The target was the molybdopterin synthase sulfur carrier subunit.

Target sequence: MPPSPETASTAHAESLPETSSESPPETLSVTLRYFAAAAEAAGHPEERLDLPAGTTLAGLREQLAGRDLEMARVIPICSFLVNSVSTPADSLTPLAHGDAVDVLPPFAGG

Starting antibody Fv, numbered sequentially along each chain: VH: QVQLQESGPGLVKPSETLSLTCTVSGFSVNNRYWHWVRQAPGKGLEWLGVILTGVPPEYNTPFTSRLTISVDTSKNQFSLKLSSVTAADTAVYYCARSRGGAFIHWGQGTLVTVSS VL: EIVLTQSPDFQSVTPKEKVTITCRASQSVSKYLHWYQQKPDQSPKLLIKHASTLQSGIPSRFSGSGSGTDFTLTINSLEAEDAATYYCQQSYGFSVTFGQGTKLEIK

Modelled complex:
Amino acid sequence: MPPSPETASTAHAESLPETSSESPPETLSVTLRYFAAAAEAAGHPEERLDLPAGTTLAGLREQLAGRDLEMARVIPICSFLVNSVSTPADSLTPLAHGDAVDVLPPFAGG
Amino acid sequence: QVQLQESGPGLVKPSETLSLTCTVSGFSVNNRYWHWVRQAPGKGLEWLGVILTGVPPEYNTPFTSRLTISVDTSKNQFSLKLSSVTAADTAVYYCARSRGGAFIHWGQGTLVTVSS
Amino acid sequence: EIVLTQSPDFQSVTPKEKVTITCRASQSVSKYLHWYQQKPDQSPKLLIKHASTLQSGIPSRFSGSGSGTDFTLTINSLEAEDAATYYCQQSYGFSVTFGQGTKLEIK
Repeated sequence: MPPSPETASTAHAESLPETSSESPPETLSVTLRYFAAAAEAAGHPEERLDLPAGTTLAGLREQLAGRDLEMARVIPICSFLVNSVSTPADSLTPLAHGDAVDVLPPFAGG
Repeated sequence: QVQLQESGPGLVKPSETLSLTCTVSGFSVNNRYWHWVRQAPGKGLEWLGVILTGVPPEYNTPFTSRLTISVDTSKNQFSLKLSSVTAADTAVYYCARSRGGAFIHWGQGTLVTVSS
Repeated sequence: EIVLTQSPDFQSVTPKEKVTITCRASQSVSKYLHWYQQKPDQSPKLLIKHASTLQSGIPSRFSGSGSGTDFTLTINSLEAEDAATYYCQQSYGFSVTFGQGTKLEIK
């Protein structure tokens, strides 16, 4: 007959409520590339950003626009590429880990 | 090397319009945030407004009825007009560029005195 | 409008000492708080952006900290050329505002 279970006990009663709940929400990482006035507002041309799993482009857009005054002014007029594919700014499709997001303000000559 | 230079009359009569120009060298005025900030003698800094070319300017609330900020891309300049001035508008006026919300470049400043 | 209140308004300081200047915002500005130095008859100069990021070319004796409503500029070992007026500025709200300034003089 098979071996008996691991000992005893038992003594490690500690861990029963080992977080039997799910792990903390996963995060995903995206790379943002900012162009023209969006780079000026962000203060850098590129950024890696950790986001909660399930974050959509619409959610990311709201987060970027909520950073400060200059981002609030430019983000609403930008278009977005996700992995080089033009994606509606209000898209509710979740982003994936490793996604590249390009932030493109309109071609303002000036 | 980026340079910003304010120019305009140093003396303006009360009730007239204060008009200043900022000439930008080393960078295009396009795709950048351009500000006007002033400082009354012996006082602190006061933000007046900002413009991004092709986007309506934002003005500090006390100035919304008197202030116009505009860009002339052909001259690589942006400008300030402040109407109906009083002695309270006497100040050093700075043009500035922001990046990430911080003013990384400033002009040298020009004193404008409002006096009869 | 987001009001920034600096403390102290004025401080007379001895070289080599550590100096702290505080800036309190009337509501959260997240990390969008910046520090400037202004010497007499000169334009302001950016020292610290986004609460704690040292601007290129600024000596490492300057540092910034804080988030939300309470921010601090620290000069770790004061030098004579640091005599100036210091301003905080926020870029979070609908309009830009500055603190009233802190003047540092050398004893």

All structures and binding outcomes described here were computed by a model rather than measured.

The first variant made the change heavy T53N in CDR-H2, where threonine grazed target A108 and G110. Predicted affinity was about the same, and the start remained the running best. Asparagine found no steady partner, suggesting that this position contributed little.

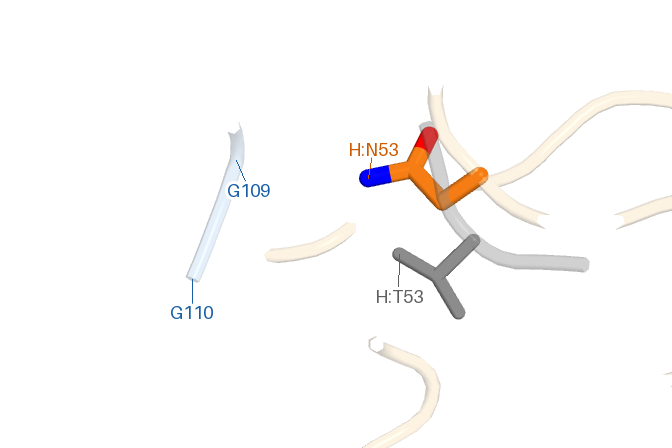
Heavy T53N near target G109 and G110, with the old side chain gray, the new one orange and target residues blue. In every panel, a dashed line is a polar contact in that particular model; only those that persist from model to model count as bonds in the text.

Heavy N31R replaced a CDR-H1 asparagine that rested against target A36 and A37. Predicted affinity was lower, and the change was dropped. Arginine kept A36 but lost A37, although contacts formed elsewhere. A long, positive side chain may have suited this small nonpolar patch poorly.

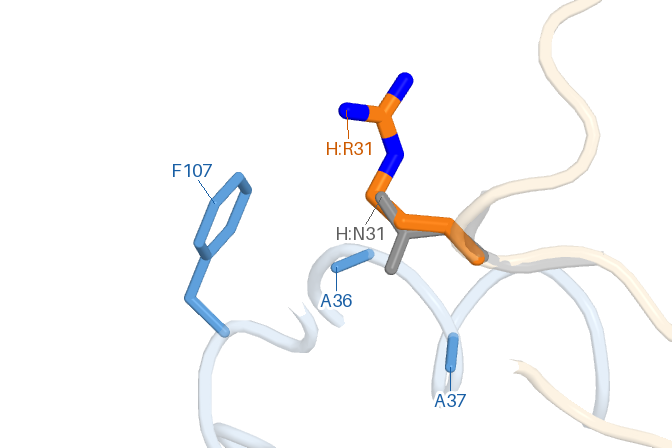
Heavy N31R near target A36, A37 and F107, with the old binder laid onto the new pose.

Light Y92G removed a CDR-L3 ring that lay against target R67. Predicted affinity was higher, making this the running best. Glycine only brushed target R67 and D68, and light Y32 lost its contact with D68. However, heavy H35 gained a hydrogen bond to target E70, and heavy W47 met target L69. Removing the ring perhaps let the interface settle around those residues.

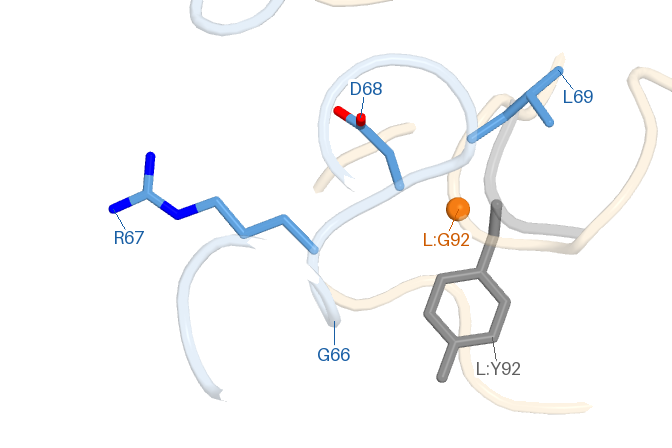
Light Y92G beside target G66, R67, D68 and L69.

Light Y32T shortened a CDR-L1 tyrosine that also touched target R67. Predicted affinity hardly moved, so tyrosine stayed. Threonine skimmed target R67 and D68, while heavy E58 gained contact with target R73. The ring appeared dispensable.

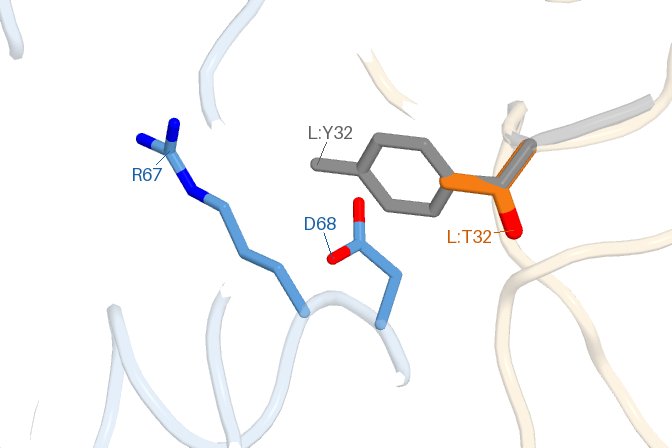
Light Y32T beside target R67 and D68.

In CDR-H3, heavy R99V replaced an arginine that touched target E40 and G43 and formed a salt bridge with E40. The variant matched the running best in predicted affinity and was not kept. Valine retained only G43, and heavy N31 gained a hydrogen bond to the target G109 backbone. The bridge may have added little, as often happens when water competes for the charges.

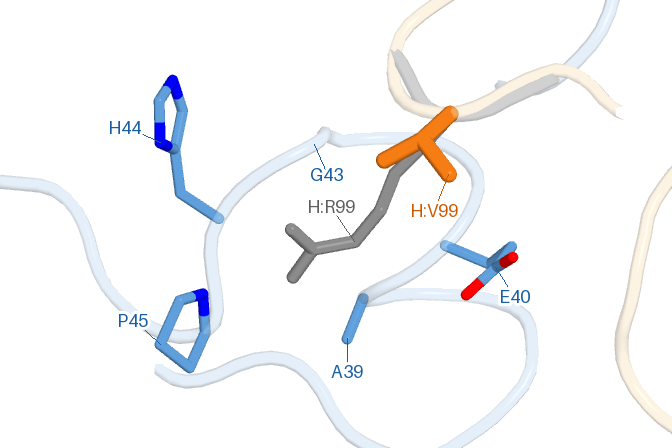
Heavy R99V with target A39, E40, G43, H44 and P45.

Heavy N31G and heavy R99E came together, altering the asparagine on target A36 and A37 and the arginine paired with target E40. The pair gave lower predicted affinity and was discarded. Glycine made only faint contacts, and glutamate placed a negative charge near E40. Repulsion, lost packing or both could have been responsible.

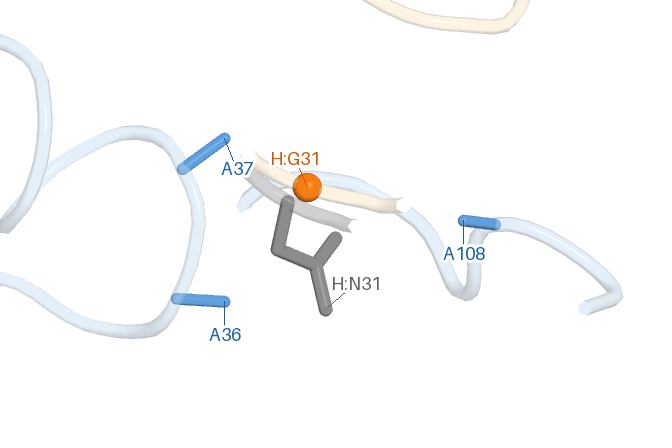
Heavy N31G with target A36, A37 and A108.

Heavy R99I put a branched hydrocarbon in place of the arginine on target E40 and G43. Predicted affinity was essentially unchanged, and arginine remained. Like valine, isoleucine touched G43 alone, again suggesting that the salt bridge was optional.

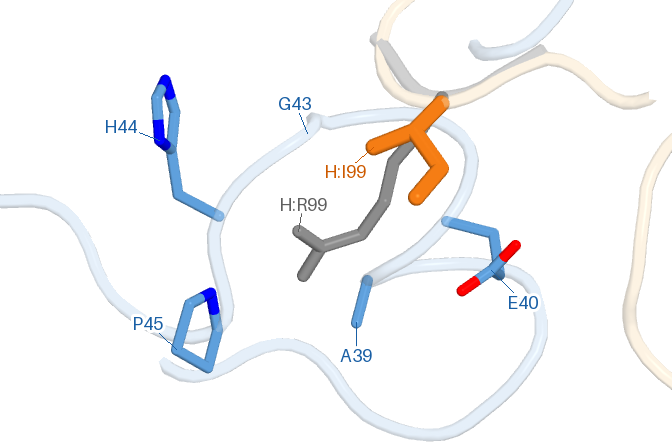
Heavy R99I with target A39, E40, G43, H44 and P45.

Heavy Y33F removed a hydroxyl in CDR-H1. The tyrosine had contacted target E40, A41 and E70 and made hydrogen bonds to the backbone of target A37 and E70. With higher predicted affinity, this variant became the running best. Phenylalanine kept the ring contacts without those bonds, and heavy E58 gained contact with target R73. Burying the hydroxyl may have cost more in lost hydration than its bonds repaid.

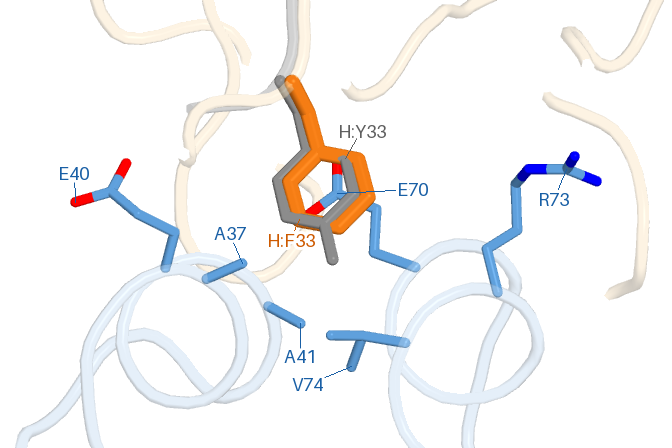
Heavy Y33F among target A37, E40, A41, E70, R73 and V74.

Heavy F33N then exchanged that ring, still against target E40, A41 and E70, for a small amide. Predicted affinity held level, and phenylalanine was retained. Asparagine touched only E70. Elsewhere, heavy V50 met target R73 and light K49 bonded to the target G43 backbone, while heavy E58 lost its salt bridge and light G93 its backbone bond to target L69. These shifts may have balanced out.

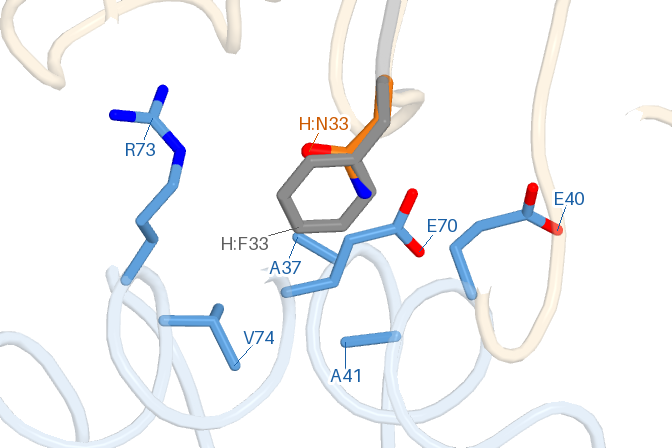
Heavy F33N among target A37, E40, A41, E70, R73 and V74.

Heavy R99P introduced proline where arginine met target E40 and G43. No clear difference in predicted affinity followed, and the running best stood. Proline made only glancing contacts with target E40, G43 and E70, so the loop seemed to depend little on this side chain.

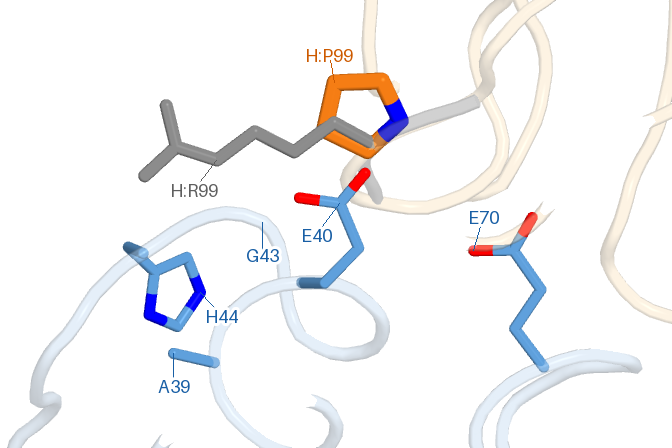
Heavy R99P with target A39, E40, G43, H44 and E70.

The next variant combined heavy F33Y, at the ring on target E40, A41 and E70, with heavy E58D, at a CDR-H2 glutamate salt-bridged to target R73. Predicted affinity came out lower, and neither change was kept. Tyrosine regained its bond to the E70 backbone, while aspartate preserved the bridge and also touched target L69. The earlier comparison at heavy 33 pointed to the hydroxyl as a likely cost, but aspartate's share was unknown.

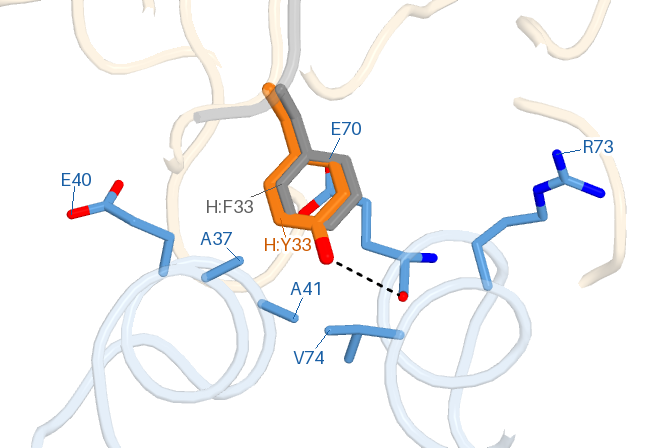
Heavy F33Y among target A37, E40, A41, E70, R73 and V74.

Heavy E58L replaced the same glutamate at target R73, while light F94S removed a CDR-L3 ring that contacted target A72. Together they gave higher predicted affinity and were carried forward. Leucine lay against target L69 and R73, and serine just reached L69. The salt bridge disappeared, as did the backbone bond from light G93 to L69. Nonpolar contact with L69 and the carbon stem of R73 may have helped, as may the reduced bulk at light 94, but neither change was tested alone.

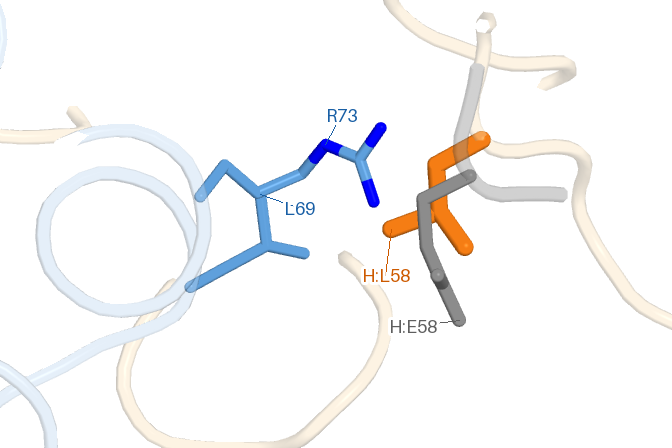
Heavy E58L beside target L69 and R73.

Heavy N31W enlarged the residue on target A36 and A37, and light H50I replaced a CDR-L2 histidine that grazed target A42. Predicted affinity was comparable to that of the running best, which stayed. Tryptophan covered both alanines and target E40, isoleucine had no stable contact, and heavy H35 lost its bond to target E70. Gains and losses possibly cancelled.

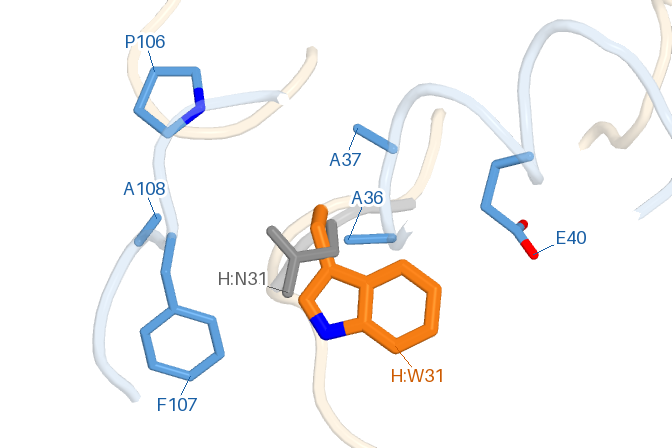
Heavy N31W with target A36, A37, E40, P106, F107 and A108.

Heavy L58V trimmed the leucine on target L69 and R73, alongside light S95T at a serine that brushed L69. The pair left predicted affinity about where it was and was not adopted. Valine held both contacts, threonine made no lasting one, and heavy L52 reached target V74. A smaller hydrophobic residue seemed adequate at heavy 58 in this combination.

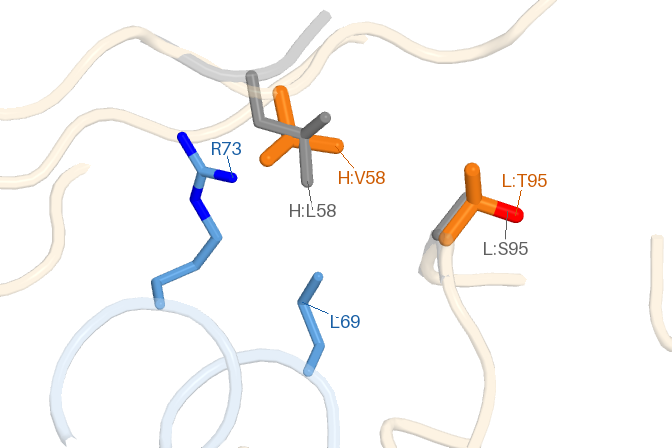
Heavy L58V and light S95T beside target L69 and R73.

Heavy N31D added a charge at the contact with target A36 and A37, and light S94N altered a serine at the edge of target L69. Predicted affinity was similar, so neither was carried forward. Both new residues reproduced the old contacts, which probably explained the tolerance.

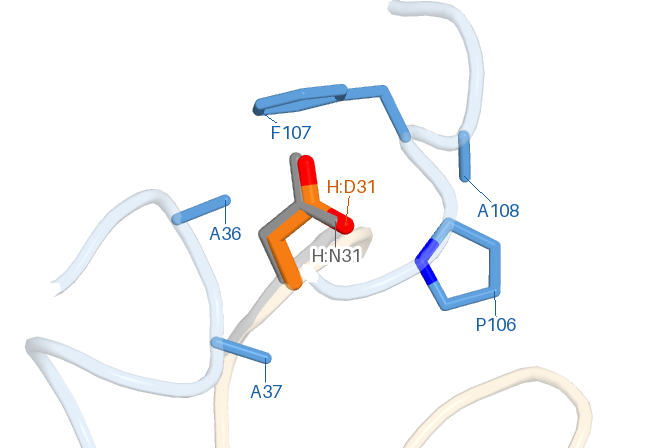
Heavy N31D with target A36, A37, P106, F107 and A108.

Heavy G101M added a side chain to a CDR-H3 glycine whose backbone hydrogen-bonded to target E70. The result was lower predicted affinity, and glycine stayed. Methionine touched target D68, L69 and E70, but the bond was gone. Light Y32 also lost target R67 and D68, and light S91 lost its backbone bond to L69. The added bulk probably wedged this stretch of the target away from the light chain.

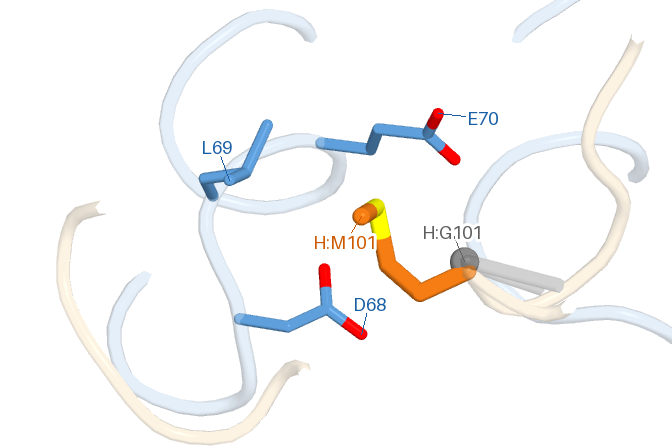
Heavy G101M against target D68, L69 and E70.

Heavy R32H replaced a CDR-H1 arginine that leaned on target E40. Predicted affinity showed little change, and the running best was retained. Histidine kept that contact and added a hydrogen bond to E40, perhaps offset by heavy N31 losing target A37.

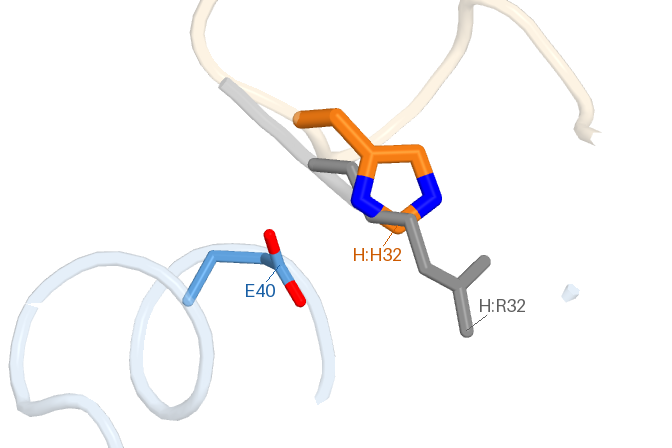
Heavy R32H beside target E40.

The best design overall carried heavy Y33F and E58L with light Y92G and F94S. Its predicted affinity was far higher than that of the start, and its interface was modelled with confidence.

Final sequence: VH: QVQLQESGPGLVKPSETLSLTCTVSGFSVNNRFWHWVRQAPGKGLEWLGVILTGVPPLYNTPFTSRLTISVDTSKNQFSLKLSSVTAADTAVYYCARSRGGAFIHWGQGTLVTVSS VL: EIVLTQSPDFQSVTPKEKVTITCRASQSVSKYLHWYQQKPDQSPKLLIKHASTLQSGIPSRFSGSGSGTDFTLTINSLEAEDAATYYCQQSGGSSVTFGQGTKLEIK

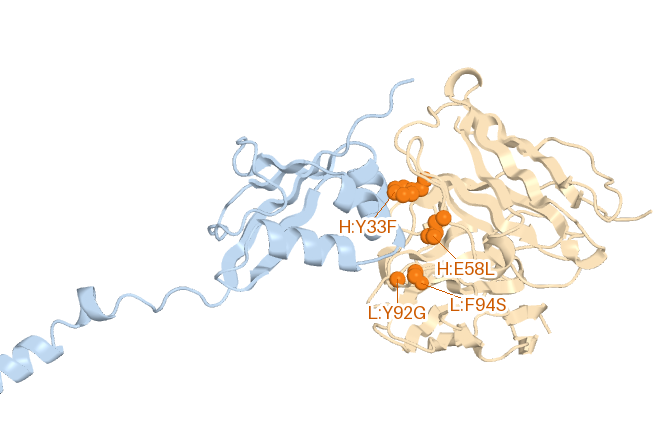
The whole final complex, with the target pale blue, the binder pale orange and side chains that differ from the start as orange spheres.

The predictions favored a binder that met target E40 and E70 with polar partners and placed nonpolar side chains nearby. Heavy R97 and the heavy G100 backbone held E40, heavy H35, S98 and the G101 backbone held E70, and the light S91 backbone bonded to target L69. Of these binder positions only heavy 101 was varied, and glycine was preferred to methionine.

Around this core, the predictions favored phenylalanine over tyrosine at heavy 33, though asparagine did about as well as phenylalanine, and glycine over tyrosine at light 92. They also favored an aliphatic residue at heavy 58, against target L69 and R73, combined with a small polar one at light 94. Heavy 32, 53 and 99 and light 32 tolerated substitution. The choices to avoid were arginine at heavy 31, bulk at heavy 101, and glycine at heavy 31 paired with glutamate at heavy 99. An extra hydrogen bond or salt bridge was not a dependable sign of higher predicted affinity.